Side-chain swaps in a minibinder against a DUF302 domain-containing protein

The target was a DUF302 domain-containing protein from a Gammaproteobacteria bacterium.

Target sequence: MKRSGKRVLGILTSLLMTMLFSNAAWSAAAPNDLFMLSQSSKSMAEVVSAVKFFVDEENWVYLGDFKVKKGKVILVKFCVKAAGKKAWKAGLKVSAMLPCGNMGVYRKNGKTEISLLNPYYMNTLYPNPDLKAAADLLMPLYKEMMTSVVK

Starting binder sequence: SRRRRRRRLLRLLRRQLRRVREVAAEHPEELSPSDLATAESVLEQLFALAADGDDFEEVYKRAQATLTSSFAKVIIDQVYQLLLRLRRRRRQ

Co-folded model of the target and the binder:
């Protein structure tokens, strides 16, 4: 009977560590990469054009681009339609944090750098299962797009 | 259906042609009239092969070897990658 109590405690400790590890991994996947950064040897105009052509298909919407900071930065705005449908389930008030596709393009250290807002920002600002689901869908699409447009 | 997919690709080609002409107008010093004409011809060839279910890699490789504008090469590469993504979706 005393030995079964230590084994039960060991099992409970292992399950607790598994749960804590799983929760920690889930949380760690979101917070410290608010900006997805990547660099390219392409010019700023070439990178923006690459984004325009990458997203010019039925699943995406290119909303526009805007020169700011005296042309030193180009803001690029876009959406993924399916992610937008999920995000709207969280209520119309989330429009204040849209579009989900927020990119800055600028020169740094002789290269063009892209700063893409991590799509989990929506769930960080407003914890909501629909916003998390939108981000889950966006993340692989953003990684694929970033990889393609910086090459 | 195959016929519906062909119609979607033709609509996409027309959008892509319009887009490349708009980009050329925005960046005339980076995309010459000669490079624009070549890029348009390459787009037409890529989409024709894709619509027929044919391999389009050789047209892409020749375009990358032939185009002189870095800007045109970037555009054609993105269109090529788009066609690869659409082909991958067809398998699903």
């Amino acid at each position: 009977m005393k030995r079964s109590g230590k084994r039960v405690l060991g099992i409970l400790t292992s399950l607790l560590m598994t749960m804590l590890f799983s929760n920690a991994a889930w949380s760690a996947a979101a917070p410290n990469d608010l900006f997805m950064l990547s660099q390219s040897s392409k010019s700023m105009a070439e990178v923006v054009s690459a984004v325009k052509f990458f997203v010019d298909e039925e699943n995406w919407v290119y909303l526009g681009d805007f020169k700011v900071k005296k042309g030193k930065v180009i803001l690029v705005k876009f959406c993924v339609k399916a992610a937008g449908k999920k995000a709207w389930k969280a209520g119309l008030k989330v429009s204040a944090m849209l579009p989900c596709g927020n990119m800055g393009v600028y020169r740094k250290n002789g290269k063009t750098e892209i700063s893409l807002l991590n799509p989990y920002y929506m769930n960080t600002l407003y914890p909501n299962p629909d916003l998390k689901a939108a981000a889950d869908l966006l993340m692989p699409l953003y990684k694929e797009m970033m990889t393609s447009v910086v090459k | 259906s195959r016929r519906r997919r062909r119609r979607r690709l033709l609509r996409l080609l027309r959008r892509q042609l319009r887009r490349v002409r708009e980009v050329a107008a925005e960046h005339p010093e980076e995309l010459s009239p000669s490079d624009l004409a070549t890029a348009e011809s390459v787009l037409e060839q890529l989409f024709a092969l894709a619509a027929d279910g044919d391999d389009f890699e050789e047209v892409y490789k020749r375009a990358q070897a032939t185009l002189t504008s870095s800007f045109a090469k970037v555009i054609i590469d993105q269109v090529y990658q788009l066609l690869l993504r659409l082909r991958r979706r067809r398998r699903q």

All structures here were predicted, and every binding outcome was computed from their interfaces rather than measured.

The first candidate combined I75->V and Q78->L in the binder's fourth helix and was predicted to bind much more weakly than the starting design. I75 had rested against target F53, while Q78 had touched target A50 and hydrogen-bonded to target S148. Leucine's side chain cannot form hydrogen bonds, a possible cost, but the model found no reliable placement for the binder. The starting design remained the incumbent.

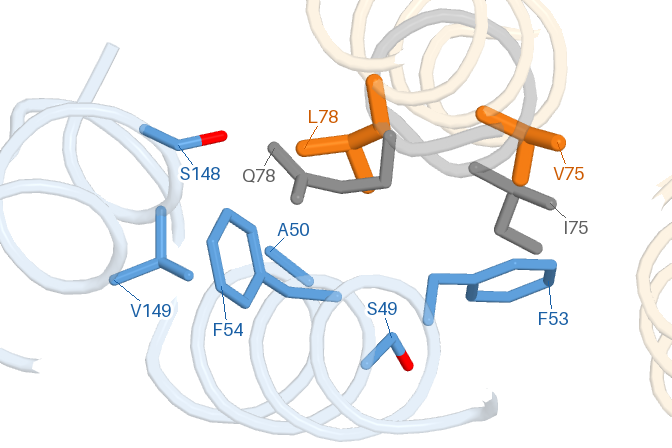
Q78->L and I75->V near target F53 and S148, with old side chains in gray, new ones in orange and target residues in blue. In every panel, a dashed line is a polar contact in that particular model; the discussion ignores those that don't recur across predictions.

Swapping L12->M, F71->Y, Q81->R and R85->M made the binder far less likely to bind, by the model. L12 and Q81 had only grazed the target, but F71 had lain against target A45, E46 and S49, and R85 had hydrogen-bonded to the backbone of target F54. Methionine could not replace that bond, although the uncertain complex left the responsible swap unidentified.

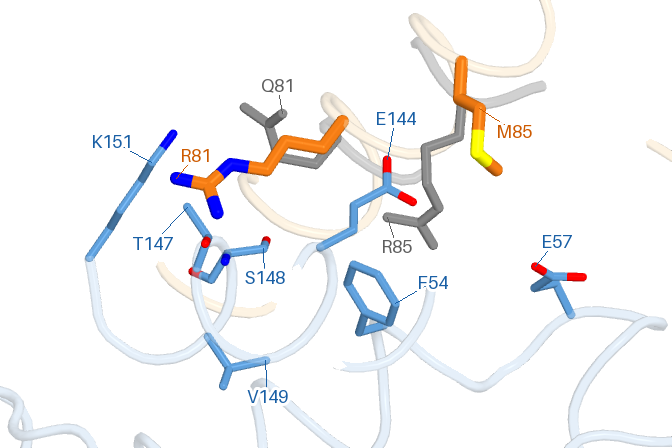
R85->M and Q81->R near target F54, E144 and S148, with the candidate overlaid on the earlier design's pose.

Together, Q16->K, V23->I, S70->R and I75->A were predicted to improve binding. In the first helix, K16 stayed against target F53 and hydrogen-bonded to the backbones of target F53 and D56, while the larger I23 turned glancing contacts with target S49 and F53 into packing. R70 exchanged serine's bond to target E46 for contacts with target S41, K42 and K151, and A75 still reached target F53. Binder R8 and R11 gained salt bridges to target E58, although binder F71 lost target A45 and E46. Broader packing and added charge pairing may have contributed, but no swap could be credited alone. All four passed into the new incumbent.

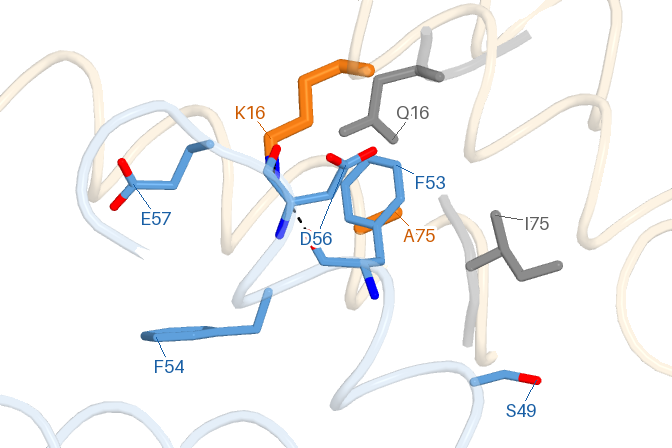
Q16->K and I75->A near target F53 and D56.

With V74->I and Q78->L, predicted binding was much weaker. Binder position 74 shifted its contact from target K151 to K42 and A50. In the incumbent, Q78 had hydrogen-bonded to target S148 and the backbones of target A50 and F54. L78 packed in the same place without those bonds, suggesting that filling the site was not enough.

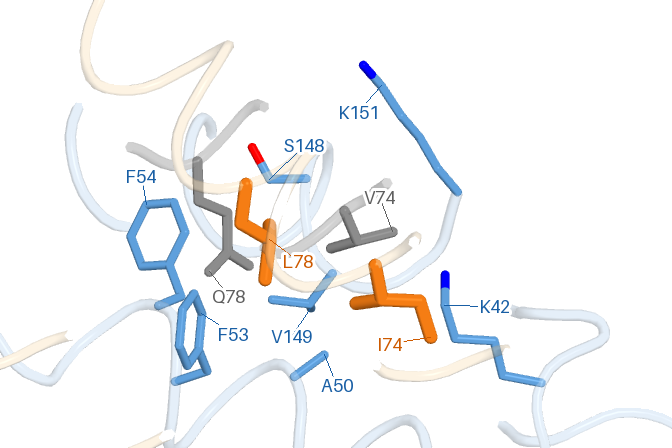
Q78->L and V74->I near target K42, A50, F54 and S148.

A candidate carrying R11->F, R15->Q, Q78->H and V79->A was far less likely to bind, by the model, and could not be placed with confidence. The two arginines had formed salt bridges with target E58 and D56, and their replacements were neutral. Histidine may also have been too rigid to copy the bonds of Q78, and alanine offered target F53 less surface than valine.

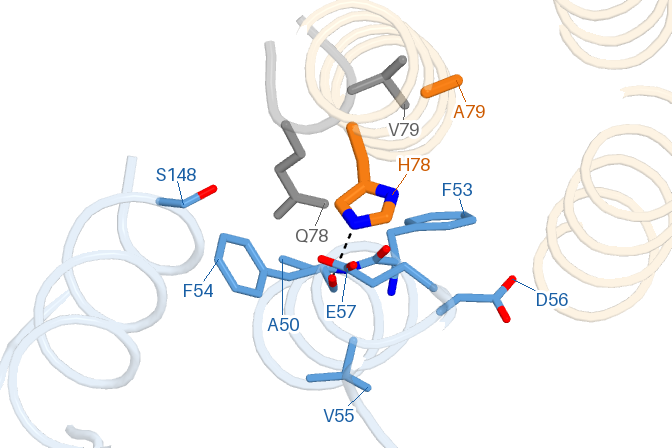
Q78->H and V79->A near target A50, F53, F54 and S148.

The combination of R19->D, E30->W, R70->S and Q78->E was predicted to impair binding severely. D19 set a negative charge beside target D56, where arginine had made a salt bridge. W30 lay against target A45, E46 and S49, but S70 held no steady contact. E78 kept the bond to target S148 and lost both backbone bonds, consistent with a carboxylate being unable to donate to carbonyl oxygens. Binder I23 and F71 also lost target F53.

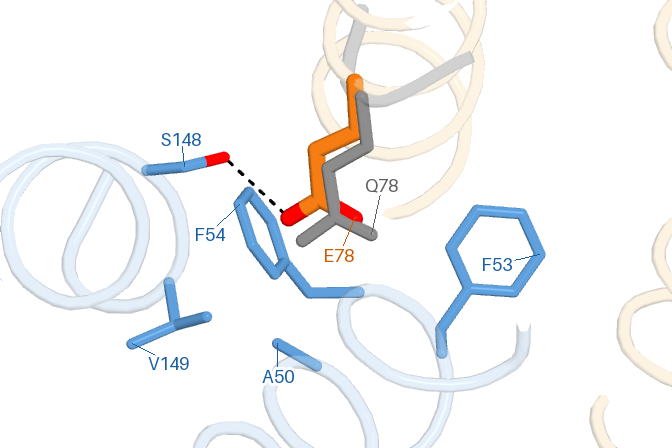
Q78->E near target A50, F54 and S148.

R11->N, V20->Q, R70->I and A75->Y gave a binder predicted to bind far more weakly. The swaps removed the arginines that had reached target E58, S41 and K151. They also put a polar group and a bulky ring where binder V20 and A75 had faced target F53. Crowding was plausible, but no dependable complex emerged to show it.

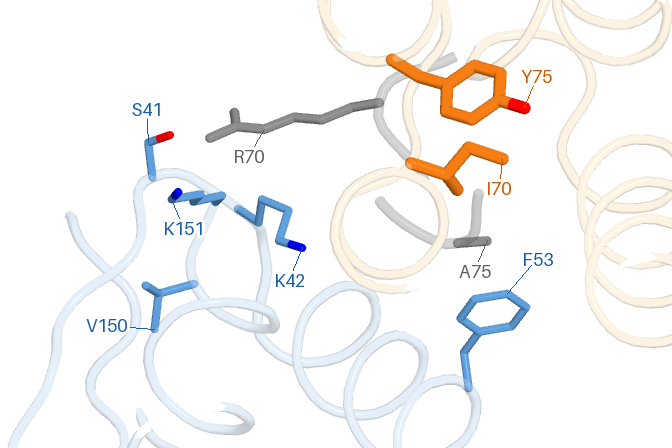
R70->I and A75->Y near target S41, K42, F53 and K151.

Pairing Q78->L with V79->T was predicted to impair binding heavily. L78 again packed without hydrogen bonds, and the more polar T79 only brushed target F53. Binder E30 lost its bond to target S49 and sat close to the like charge of target E46. A new salt bridge between binder R70 and target E46 apparently did not compensate.

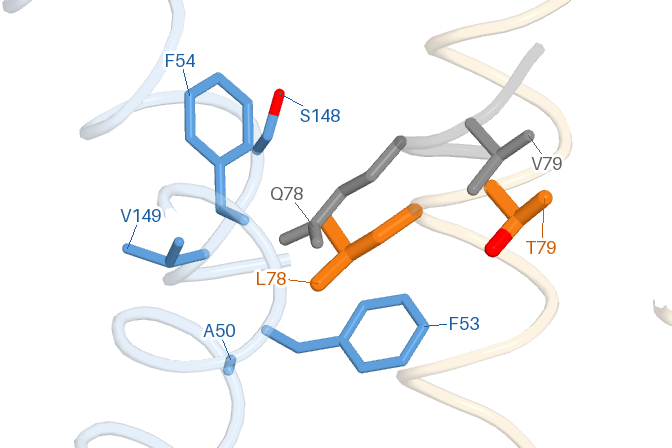
Q78->L and V79->T near target F53, F54 and S148.

After R8->E, L12->E, E26->A and F71->M, the binder was much less likely to bind, by the model. R8 had paired with target E58 and L12 had leaned on target E57, so the new glutamates may have been repelled by this acidic loop. E26 had made little contact, while the ring of F71 had covered target S49 and F53. The placement was too uncertain to separate these effects.

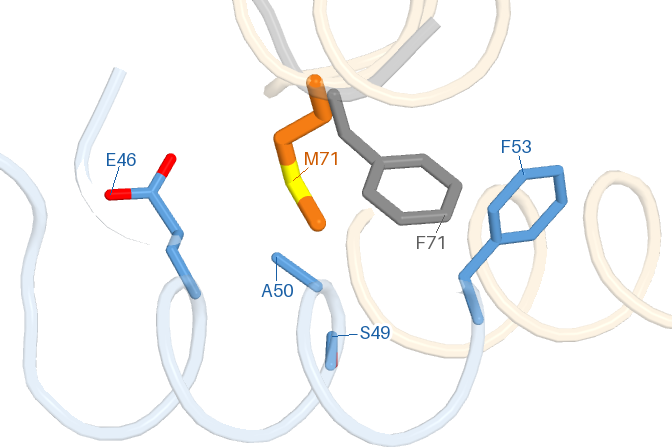
F71->M near target S49, A50 and F53.

The candidate with E30->L and A37->E was predicted to bind more tightly. L30, in the loop after the first helix, kept contact with target E46 but gave up the hydrogen bond to target S49. Binder R70 gained a salt bridge to target E46, and binder F71 moved from target F53 to A50. Removing a negative charge beside that target glutamate may have helped. Position 37, in the second helix, made no steady contact before or after, though an indirect effect could not be excluded. Both swaps were carried into the new incumbent.

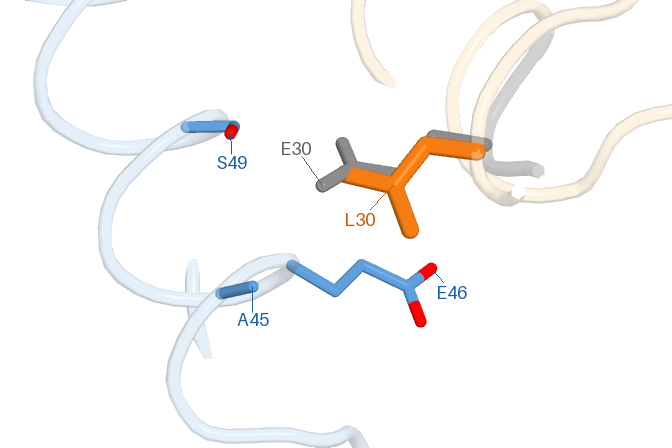
E30->L near target A45, E46 and S49.

Q45->R with Q78->L was predicted to bind more weakly than this incumbent. Binder position 45 had no steady target contact with either side chain. L78 packed on target F53, F54 and S148 but lacked glutamine's hydrogen bonds, and binder L82 lost target E57. The swap at position 78 was therefore the likelier cause.

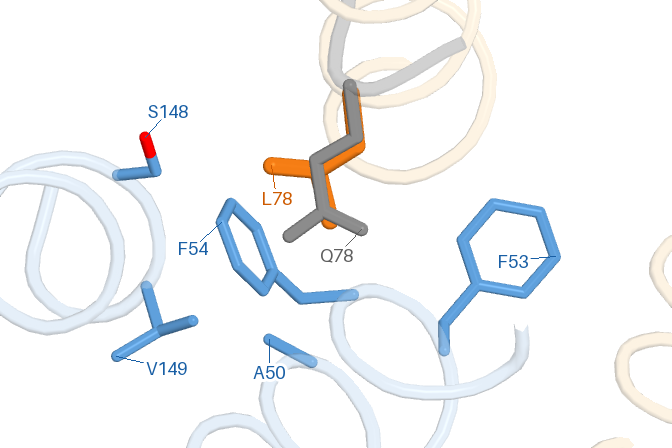
Q78->L near target F53, F54 and S148.

Introducing E44->A and V79->T left predicted binding essentially unchanged, and the incumbent was retained. Binder position 44 stayed off the interface, and T79 loosened the contact with target F53. That contact seemed dispensable here, which suggested that Q78->L had been the larger problem in the earlier pairing with V79->T.

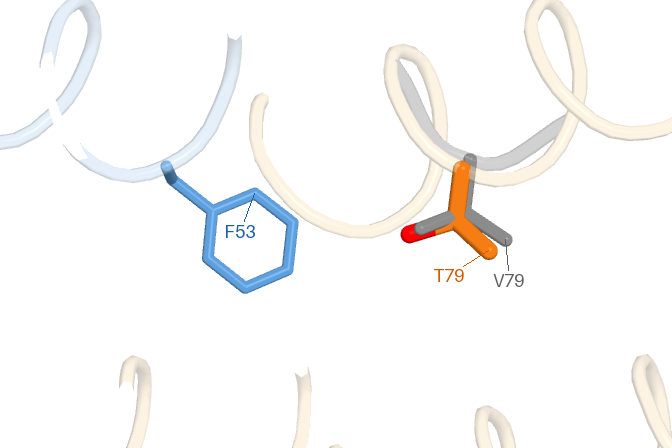
V79->T beside target F53.

The model judged a candidate with L30->I and A75->Q far less likely to bind. I30 touched target A45 as well as E46, and Q75 still met target F53. Elsewhere, binder I23 lost target F53, binder R70 lost its salt bridge to target E46, and binder L82 lost target E57. The longer glutamine or the differently branched isoleucine may have disturbed the binder's seating.

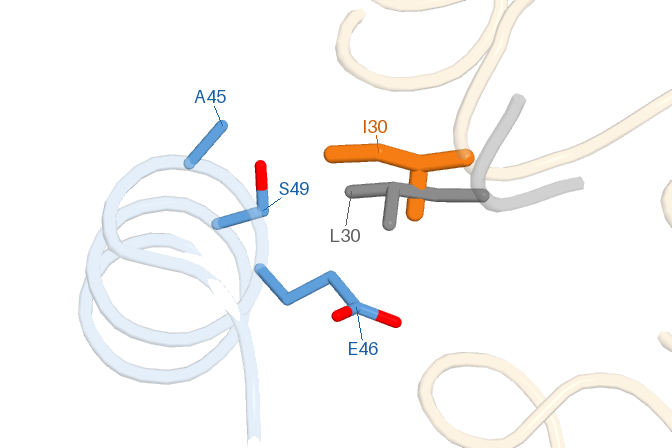
L30->I near target A45, E46 and S49.

R8->A, E26->L, H27->T and E29->Q were together predicted to impair binding greatly. A8 no longer reached target E58, and L26 lost the salt bridge that glutamate had made with target K52 in the incumbent. In the binder's loop, T27 only skimmed target A45, against which histidine had packed, and Q29 made no steady contact. These peripheral contacts appeared to matter collectively, even though binder F71 regained target F53.

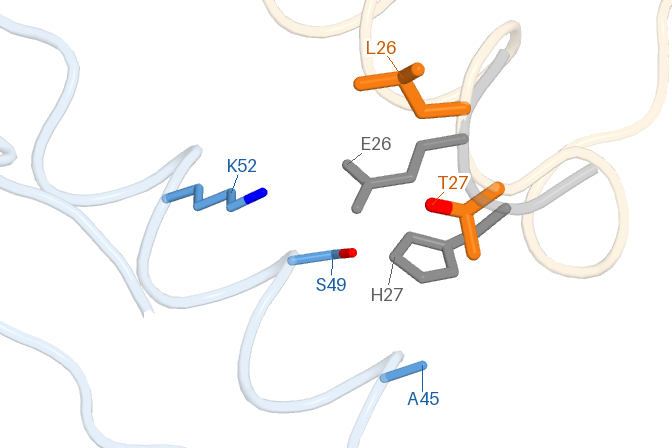
H27->T and E26->L near target A45, S49 and K52.

Much weaker binding was predicted for L12->I, V74->E, A75->Q and L82->R. Both leucines had packed on target E57, V74 had lightly touched target K42, A50 and S148, and A75 had faced target F53. Three charged or polar groups on this face of the fourth helix may have been costly to bury, but the model could not settle on a complex.

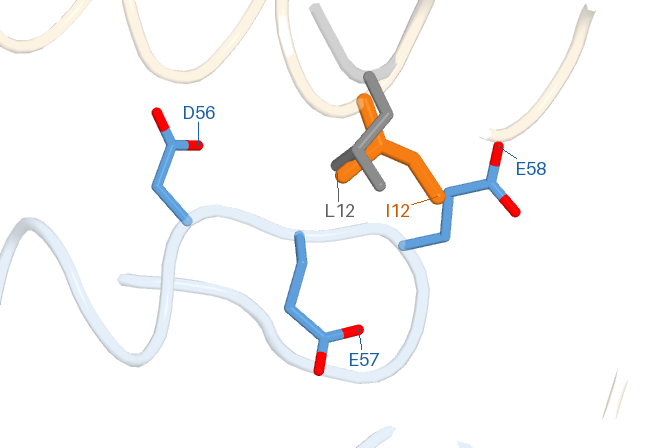
L12->I near target D56, E57 and E58, with the candidate overlaid on the earlier design's pose.

A candidate bearing A48->E, L49->A, R70->S and Q78->L was less likely to bind, by the model. Binder positions 48 and 49 made no steady target contact. S70 replaced arginine's salt bridge with hydrogen bonds to target K42 and E46, and binder F71 regained target E46. These gains apparently fell short, with L78 once more lacking glutamine's hydrogen bonds.

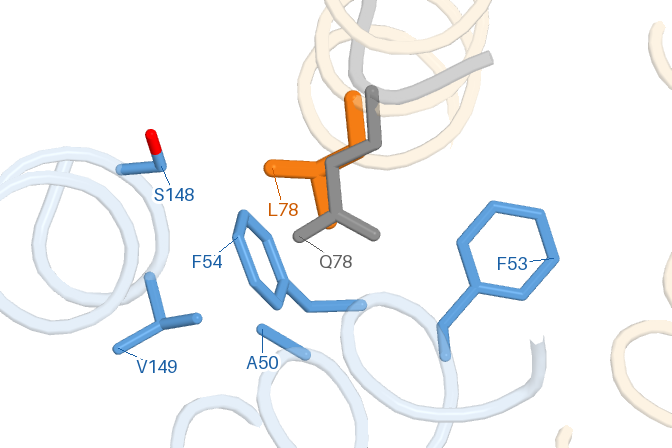
Q78->L near target A50, F54 and S148.

Combining R19->K, I23->P, E26->A and R70->K was predicted to impair binding sharply, and no trustworthy placement was obtained. The lysines preserved the charges that had paired with target D56 and E46, but alanine could not pair with target K52. Proline, which lacks a backbone NH, may have distorted the first helix where I23 had packed on target S49 and F53.

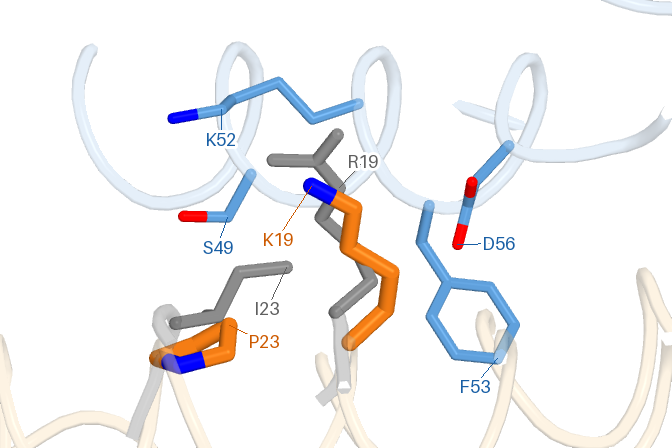
R19->K and I23->P near target S49, F53 and D56.

With R15->E, K16->D, F71->M and Q78->I, the binder was predicted to bind far more weakly. R15 and K16 had bonded to the loop around target D56 and E57, which would probably repel their acidic replacements. The other swaps removed the ring lying on target S49 and A50 and the hydrogen-bonding amide at binder position 78. The complex was too uncertain to apportion the loss.

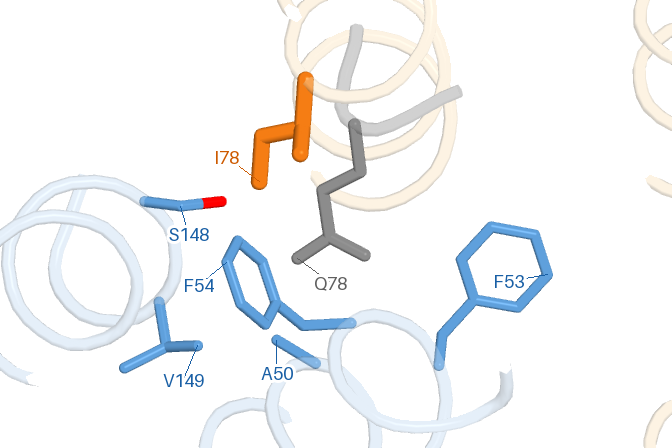
Q78->I near target A50, F54 and S148, with the candidate overlaid on the earlier design's pose.

The best design overall was the incumbent carrying Q16->K, V23->I, E30->L, A37->E, S70->R and I75->A. It had a confidently modelled interface and was predicted to bind much more tightly than the starting design.

Final binder sequence: SRRRRRRRLLRLLRRKLRRVREIAAEHPELLSPSDLETAESVLEQLFALAADGDDFEEVYKRAQATLTSRFAKVAIDQVYQLLLRLRRRRRQ

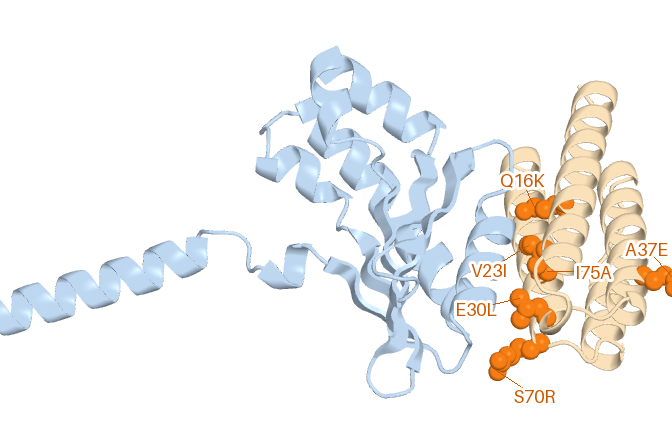
The final complex, with the target in pale blue, the binder in pale orange and side chains that differ from the start as orange spheres.

The predictions favored a binder that surrounded target F53 with modest nonpolar side chains, namely V20, I23, A75 and V79, of which the last tolerated threonine. They also favored glutamine at binder position 78, where it both packed and hydrogen-bonded among target A50, F54 and S148. Every candidate that replaced it was predicted to bind more weakly, although each carried other swaps too. Along the first helix, basic side chains at positions 8, 11, 15, 16 and 19 suited the acidic target loop from D56 to E58.

Around this center, the preferred binder paired E26 with target K52, R70 with target E46 and R85 with target E144. It laid F71 on target S49 and A50, H27 on target A45, L30 on target E46, and L12 and L82 on target E57. As far as combined swaps could show, the predictions argued against acidic residues facing the target's acidic loop, bulky or polar residues at binder position 75, proline within the first helix, and trading the hydrogen bonds of Q78 for hydrophobic packing alone.